Student: The target is a bacterial DUF4442 domain-containing protein, or possibly one domain of it: MHVTDLAINKTMGMQFAAPGDTHILEMPESPLLLNHLGSIHAGVQFSLAEACSGAFLQLHLPSWQDQVMAVLRTSEVKFRNPAHGCLRASAQFDGASVEALSRQLATRGRALASVLVEVCDAQRIVTMSGSYQWFLRLQPKVS

The starting antibody Fv, numbered sequentially along each chain, is: VH: QVQLQESGPGLVAPSQSLSITCTVSGFLDDYVVVNWVRQPPGKGLEWLGMIKVNDELAYNSALKSRLSISKDNSKSQVFLKMNSLHTDDTARYYCARVENYGMEYWGQGTTLTVSS VL: DIVLTQSPASLSASVGETVTITCRASGNVGDELAWYQQKQGKSPQLLVYYIDDLEDGVPSRFSGSGSGTQYSLKINSLQPDDFGSYYCQHEDDDAVTFGGGTKLEIK

Backbone model:
């Protein structure tokens, strides 16, 4: 299941970026997402970044399929600028390589993965940045 | 409910071998990690080894030459063998199952006494 | 190989007191630091994992902390059920290591 198939993420309008884009997720402008000041709500930005971090791990862990359970453990975020228009989220690993994470999963059946995320608005201004740490556990395939 | 139970010989003479069986209620498969841990009387916990995902093995480096861990998924059993027993091997022996974050499930332990 | 050094080795305290047990690692353990509780005559039980996450059913008066090579378990407002032994633990892909233990006894 993709992160954009989750009901809460659909409600916010989350979409995958087009193939070839450097970001992972985007969120079209909607008046339903605005705070009282007319910029995009901080909670919406948090949700986009969280989904982006999950999607990033799903894309980079070759054994992800139906065999990995993933739960957010902790995050640390900073809101940097007011956000306007369409939002875009991009991610990278914080520390451990995909090879190290894959080995931990293959041998211990569990791992912690940290992902750095940036959210940019329509003017390409960074509006939020943060780290998202996920607990990963191997489980039998669902048949 | 996951439950573990160790069974072993109780009393063994020095230089002989130990075989302990850990029976896991519920299921045992290639994704379940099981550790063996012992505790000498009045002392702390000492890790012996583990059987990891896909039957990968790891052992305490000081004891590795004397230890063998194996399992049989169809019987839901994990086995510990230890050769060349010494009186210092007198301890309570535990099996412990890793579920999510660490060793969440432990057996009650079985006591091994090594004495002439 | 990582070595875990616990202190104190034993500690006497009264019900209602707050105590802290420390665990020093010989190298950086990252997030892979856990605490186990063992009551007299019983099997060990997982208490804290990933430094500061409490296992289900563990009261909030227990807390873990630390980073790098220095870690602590704090028990606020000791209850009679808290007396026993405590072990820190580290794991990597190849080995599991326990600290030497701390006996917590009723004063």
């Amino acid at each position: 299941m993709h992160v954009t198939d989750l009901a809460i993420n659909k409600t916010m309008g989350m979409q995958f970026a087009a193939p070839g884009d450097t970001h992972i997720l985007e969120m079209p402008e909607s008046p339903l997402l605005l705070n009282h000041l007319g910029s995009i709500h901080a909670g919406v930005q948090f949700s986009l970044a969280e989904a982006c971090s999950g999607a990033f791990l799903q894309l980079h862990l070759p054994s992800w399929q139906d065999q990995v359970m993933a739960v957010l453990r902790t995050s640390e975020v900073k809101f940097r600028n007011p956000a306007h228009g369409c939002l875009r989220a991009s991610a990278q690993f914080d520390g451990a390589s995909v090879e190290a994470l894959s080995r931990q999963l293959a041998t211990r059946g569990r791992a912690l993965a940290s992902v750095l995320v940036e959210v940019c608005d329509a003017q390409r201004i960074v509006t939020m940045s943060g780290s998202y740490q996920w607990f990963l556990r191997l489980q039998p395939k669902v048949s | 409910q996951v439950q573990l139970q160790e069974s072993g010989p109780g009393l063994v003479a020095p230089s002989q071998s130990l075989s302990i069986t850990c029976t896991v209620s519920g299921f045992l498969d290639d994704y379940v990690v099981v550790n063996w841990v012992r505790q000498p009387p009045g002392k702390g916990l000492e890790w012996l080894g583990m059987i990891k995902v896909n039957d990968e093995l790891a052992y305490n480096s000081a004891l590795k030459s004397r230890l063998s861990i194996s399992k049989d998924n169809s019987k839901s059993q994990v086995f510990l063998k230890m050769n060349s027993l010494h009186t210092d091997d007198t301890a309570r022996y535990y099996c412990a199952r890793v579920e999510n974050y660490g060793m969440e499930y432990w057996g009650q332990g079985t006591t091994l006494t090594v004495s002439s | 190989d990582i070595v875990l050094t616990q202190s104190p080795a034993s500690l006497s305290a009264s019900v209602g007191e707050t105590v802290t047990i420390t665990c020093r690692a010989s190298g950086n353990v990252g997030d892979e630091l856990a605490w186990y509780q063992q009551k007299q005559g019983k099997s060990p039980q997982l208490l804290v994992y990933y430094i500061d996450d409490l296992e289900d059913g563990v009261p909030s008066r227990f807390s873990g902390s630390g980073s790098g090579t220095q870690y602590s378990l704090k028990i606020n407002s000791l209850q009679p059920d808290d007396f026993g032994s405590y072990y820190c633990q580290h794991e990597d892909d190849d080995a599991v290591t326990f600290g030497g233990g701390t006996k917590l006894e009723i004063k």

Tutor: Every structure and every effect on binding here comes from computation rather than experiment.

Student: What does VH Y31W, in CDR-H1, do?

Tutor: Predicted affinity decreases. The tyrosine hydrogen-bonds to target Q67 and rests against target L138 and P140. Tryptophan keeps that packing and adds target Q139, but gives up the hydrogen bond. The larger ring apparently cannot make up for the lost polar contact, so the starting design remains the incumbent.

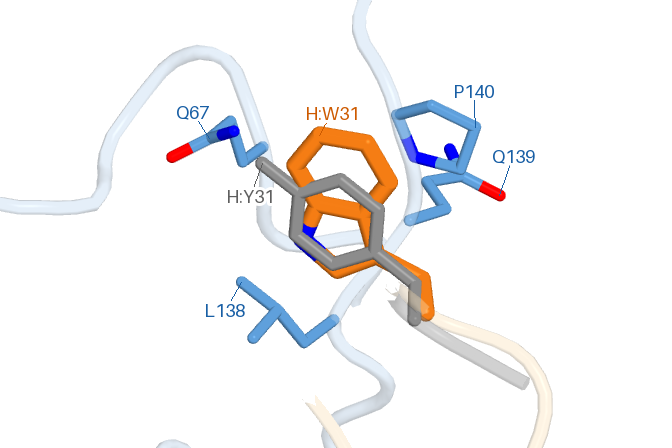
VH Y31W is shown with target Q67, L138, Q139 and P140, with the old side chain gray, the new one orange and target residues blue. Throughout, dashed lines are the polar contacts of just the one model drawn; only those that persist from model to model count as bonds in the text.

Student: And VL D92Y, in CDR-L3?

Tutor: Predicted affinity is essentially unchanged, and the edit is dropped. Aspartate and tyrosine both only graze target R108, which suggests that neither the charge nor the ring has much to work with here.

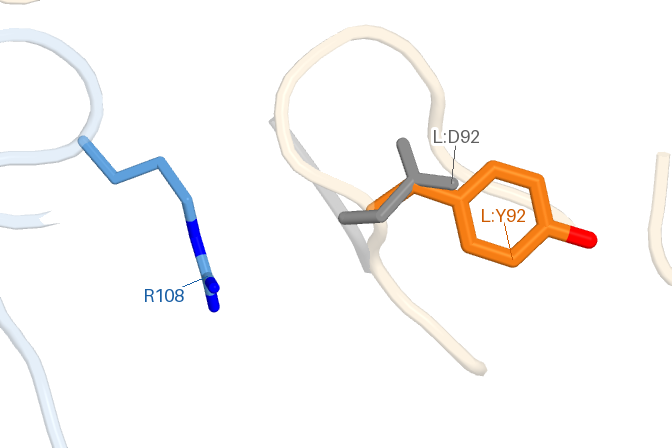
VL D92Y is shown with target R108.

Student: How does VH V53G, in CDR-H2, fare?

Tutor: This mutant underperforms in silico. Valine nestles against target A106, T107 and R108, at the end of a helix. Glycine keeps the backbone hydrogen bond to T107 but has no side chain to pack. New contacts form elsewhere, including VH V33 against target R108, while VH Y31 trades target P140 for K141. These shifts seem not to replace the valine, which stays.

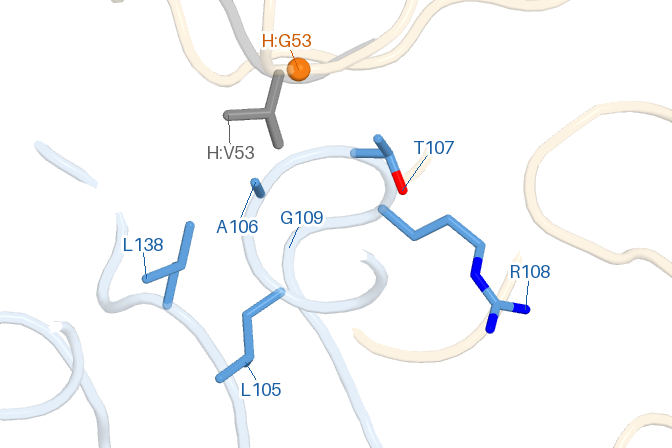
VH V53G is shown with target L105 through G109 and L138.

Student: What about VL D31L, in CDR-L1?

Tutor: It is expected neither to help nor to hurt. Leucine lies against target L112 as aspartate does, but cannot hydrogen-bond to target Q133. Meanwhile, VH N100 gains a backbone hydrogen bond to target R110. Either the changes offset each other or the Q133 bond matters little. The incumbent stands.

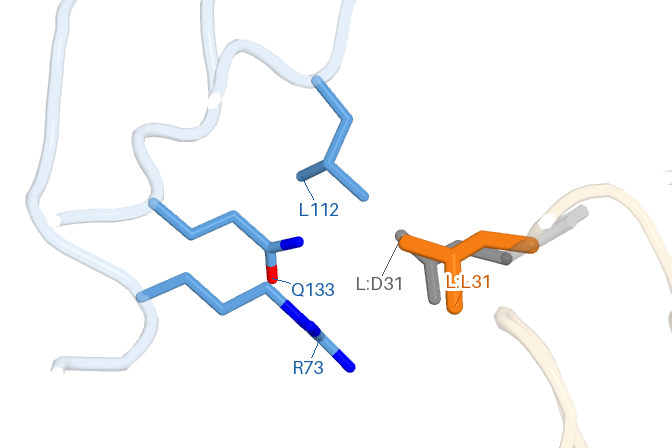
VL D31L is shown with target R73, L112 and Q133.

Student: What happens with VH N100I, in CDR-H3?

Tutor: Predicted affinity decreases sharply, so asparagine stays. Its amide hydrogen-bonds to target R137, something the branched, nonpolar isoleucine side chain cannot do. That loss may contribute, but the mutant cannot be placed on the target reliably, so there are no new contacts to interpret.

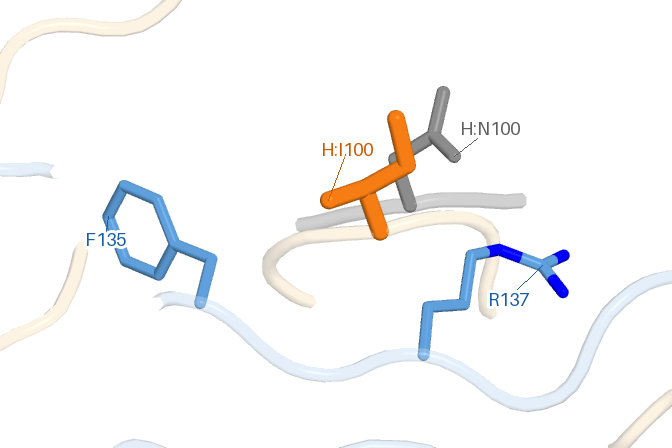
VH N100I is shown with target F135 and R137.

Student: And its neighbor, with VH Y101I?

Tutor: The mutant is a poorer predicted binder and is set aside. Tyrosine packs against F135 on a target strand. Isoleucine still touches it and even adds a backbone hydrogen bond to target R110, while VL E91 gains one to target R108. A flat aromatic ring probably fits this phenylalanine better than a branched aliphatic group does.

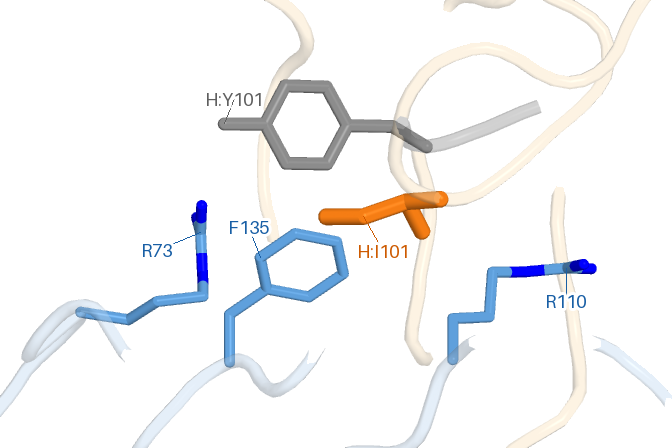
VH Y101I is shown with target R73, R110 and F135.

Student: What does VL D93E do in CDR-L3?

Tutor: It outperforms the incumbent in silico and takes its place. Aspartate packs against target R103 and forms salt bridges with both R103 and R108. Glutamate keeps the R103 contacts and exchanges the R108 bridge for packing. Its extra methylene may let it lie more comfortably along the arginines, although the contacts alone do not establish why that trade pays.

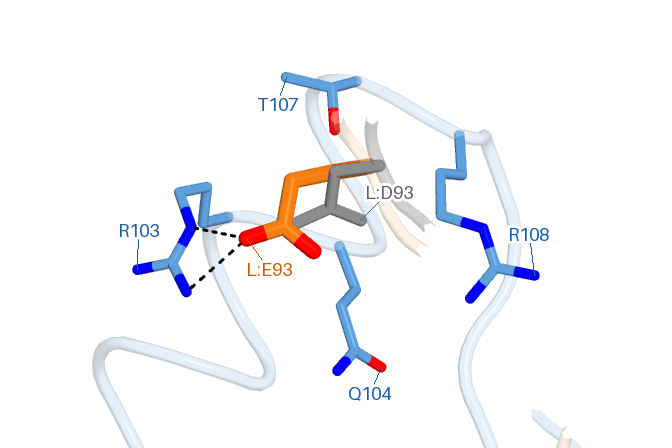
VL D93E is shown with target R103, Q104, T107 and R108.

Student: How about VH E99D, in CDR-H3?

Tutor: Predicted affinity increases, and this edit joins VL D93E in the incumbent. Either acid only brushes target R137, so direct contact does not explain the gain. Elsewhere, VH V33 and V53 settle against target R108, while VL E91 stops packing there and V53 leaves target A106. VH K52 also approaches the like-charged target R103. The shorter side chain may subtly reseat the loops.

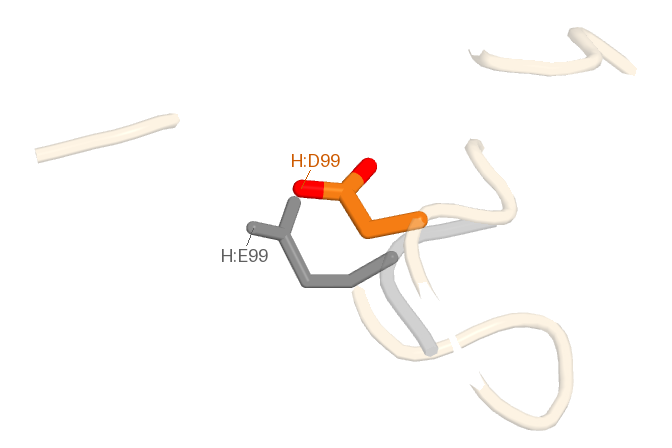
VH E99D is shown with no target residue close enough to draw.

Student: What comes of VL D53P, in CDR-L2?

Tutor: It is a far poorer predicted binder. Aspartate forms a salt bridge with target R73, whereas proline only skims target F135. VL Y50 also stops packing against R73, and VH N100 loses its backbone bond to target R110, though VL E93 gains packing on target R103. Both the missing charge and proline's constrained backbone could be responsible, and this mutant cannot separate them. Aspartate stays.

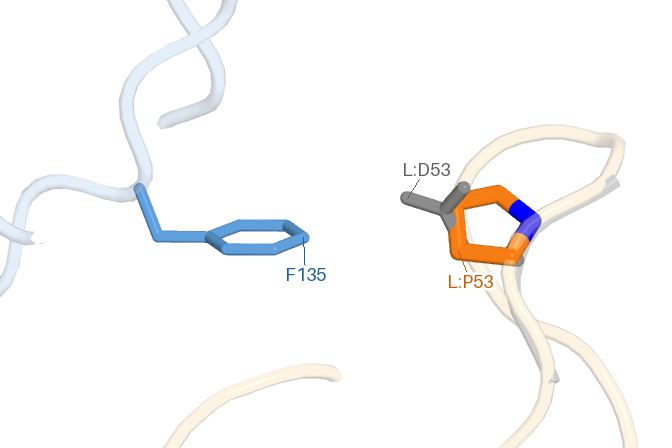
VL D53P is shown with target F135, with the old binder laid onto the new pose.

Student: And VH V34D, at the edge of CDR-H1?

Tutor: This edit is expected to help, and it is carried forward. Neither residue makes a lasting contact with the target. Nearby, however, VH D29 gains a salt bridge to target R137 and packs against target P140, while VH Y31 gains a backbone hydrogen bond to R137. The effect looks indirect, perhaps through a repositioned CDR-H1.

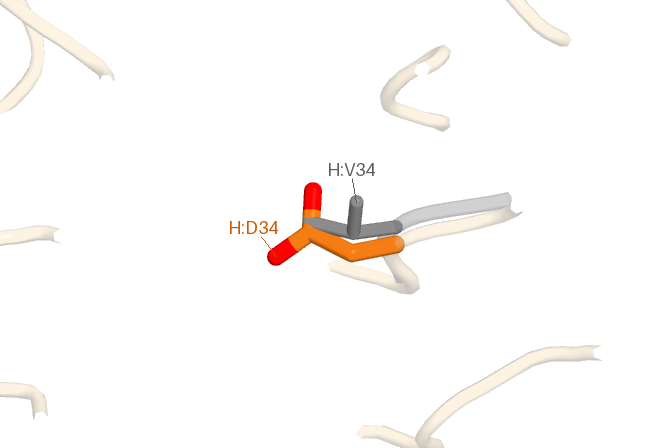
VH V34D is shown with no target residue near enough to draw.

Student: What about VL D94Y, in CDR-L3?

Tutor: The mutant and the incumbent perform about equally in silico, so the incumbent stays. Aspartate has no consistent target contact, and tyrosine just reaches target R103. Such a glancing touch seems to add little.

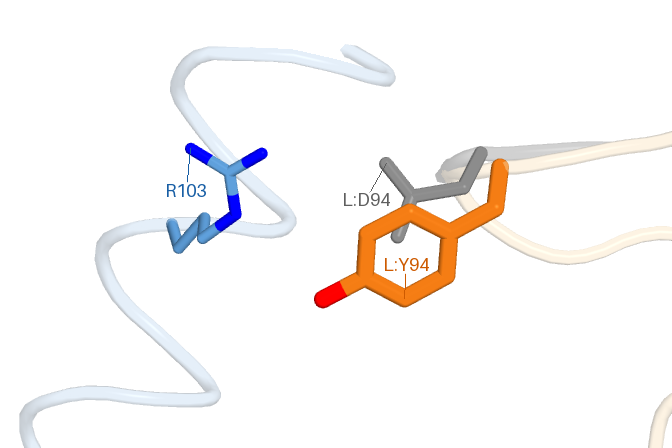
VL D94Y is shown with target R103.

Student: How does VL E91L, in the same loop, compare?

Tutor: It is expected to hurt and is not kept. In the incumbent, this glutamate forms salt bridges with target R108 and R110. Leucine merely packs against R108. Other contacts go too: VH D29 with target P140, VH Y101 with target R110, and VL E93 with target R108. A site between two arginines appears to need a negative charge more than a hydrophobic surface.

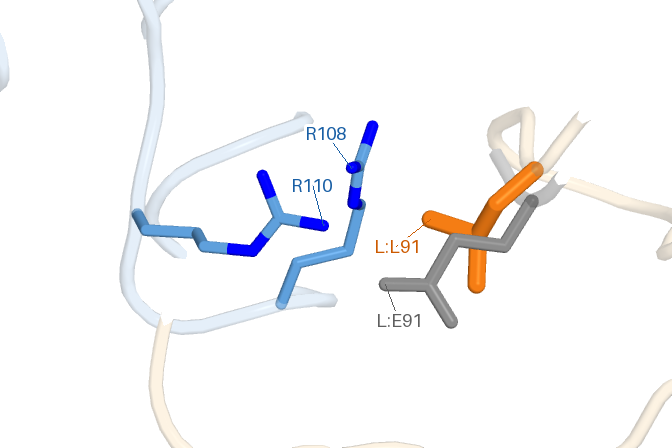
VL E91L is shown with target R108 and R110.

Student: Returning to CDR-H3, what does VH Y101F do?

Tutor: Predicted affinity holds about steady, and tyrosine is retained. Phenylalanine preserves the packing against target F135 but lacks the backbone hydrogen bond to target R110 that tyrosine makes in the incumbent. The isoleucine mutant has that bond and still underperforms in silico. Together, they suggest that the ring matters more than either the hydroxyl or that bond.

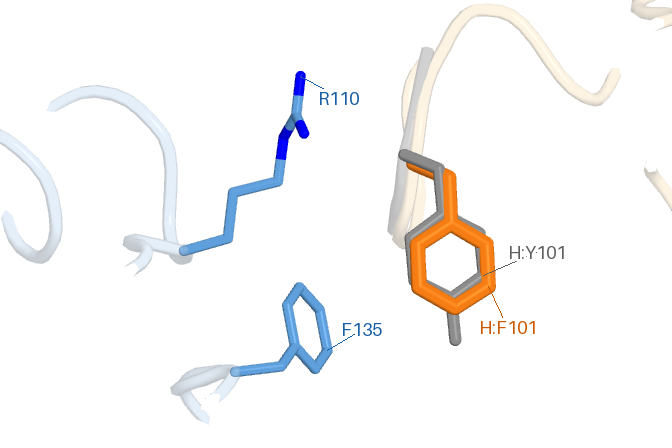
VH Y101F is shown with target R110 and F135.

Student: And VH K52L, in CDR-H2?

Tutor: It is neither a better nor a poorer predicted binder, so lysine stays. Both residues pack against target T107, and leucine removes a positive charge near target R103. VL E93 gains packing on T107, while VH Y101 loses its backbone bond to target R110. The repulsion may be mild, or its relief may be offset by these shifts.

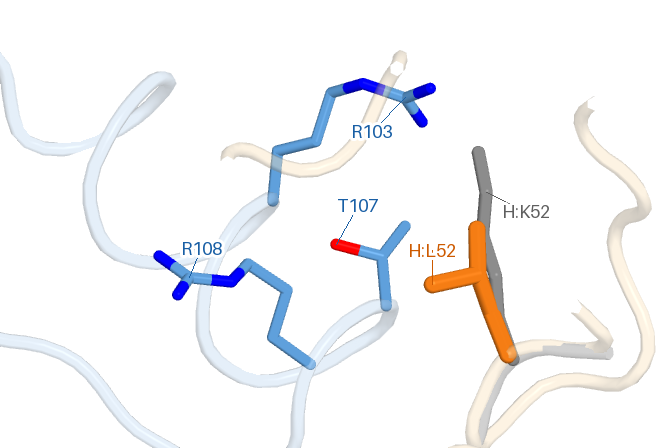
VH K52L is shown with target R103, T107 and R108.

Student: What happens with VH E56Q, also in CDR-H2?

Tutor: No clear change in affinity is predicted, and the edit is not adopted. Glutamate forms a salt bridge with target R103, while neutral glutamine loses it and only brushes target T107. This bridge seems dispensable, possibly because VL E93 already pairs with that arginine.

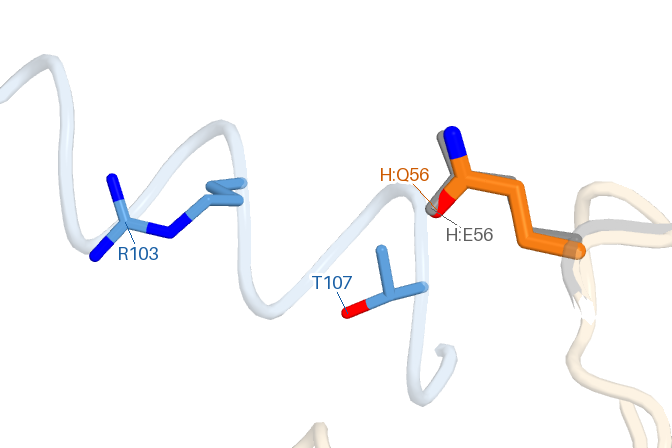
VH E56Q is shown with target R103 and T107.

Student: Which design is best overall?

Tutor: The one carrying VL D93E, VH E99D and VH V34D. It is a far better predicted binder than the start, with a confidently modelled interface in which VH D99 now forms a salt bridge and a backbone hydrogen bond with target R137.

Its sequence is: VH: QVQLQESGPGLVAPSQSLSITCTVSGFLDDYVVDNWVRQPPGKGLEWLGMIKVNDELAYNSALKSRLSISKDNSKSQVFLKMNSLHTDDTARYYCARVDNYGMEYWGQGTTLTVSS VL: DIVLTQSPASLSASVGETVTITCRASGNVGDELAWYQQKQGKSPQLLVYYIDDLEDGVPSRFSGSGSGTQYSLKINSLQPDDFGSYYCQHEDEDAVTFGGGTKLEIK

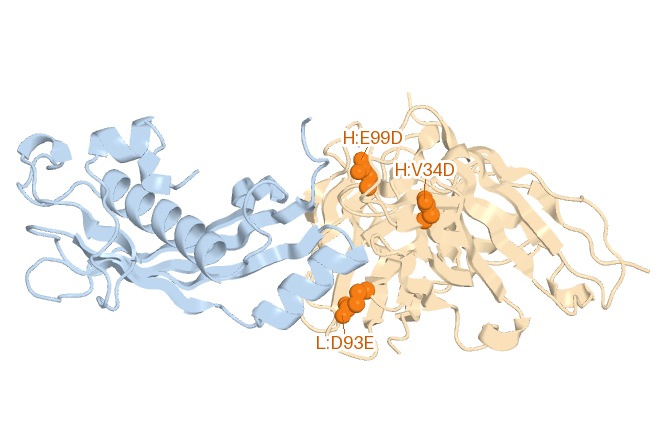
The whole final complex is shown with the target pale blue, the binder pale orange and the side chains that differ from the start as orange spheres.

Student: So what does this target want from a binder?

Tutor: The predictions favor well-placed acids facing its arginines. VL E91 pairs with target R108 and R110, and VL D53, alongside D52, pairs with target R73. At VL 93, glutamate is preferred to aspartate beside target R103. Target R137 is met by VH D29, D99 and the polar N100. Aspartate is favored at VH 34 and 99, probably in part for how it positions the loops.

Among these charges, the predictions favor close packing: an aromatic ring at VH 101 against target F135, valine at VH 53 against the helix end, and tyrosine rather than tryptophan at VH 31 beside target L138 and P140.

They argue most strongly against isoleucine at VH 100 and proline at VL 53, and also against leucine at VL 91, glycine at VH 53 and isoleucine at VH 101. VL 31, 92 and 94 and VH 52 and 56 tolerate the edits tried without a predicted gain, so the charges to preserve first are those at VL 53 and 91.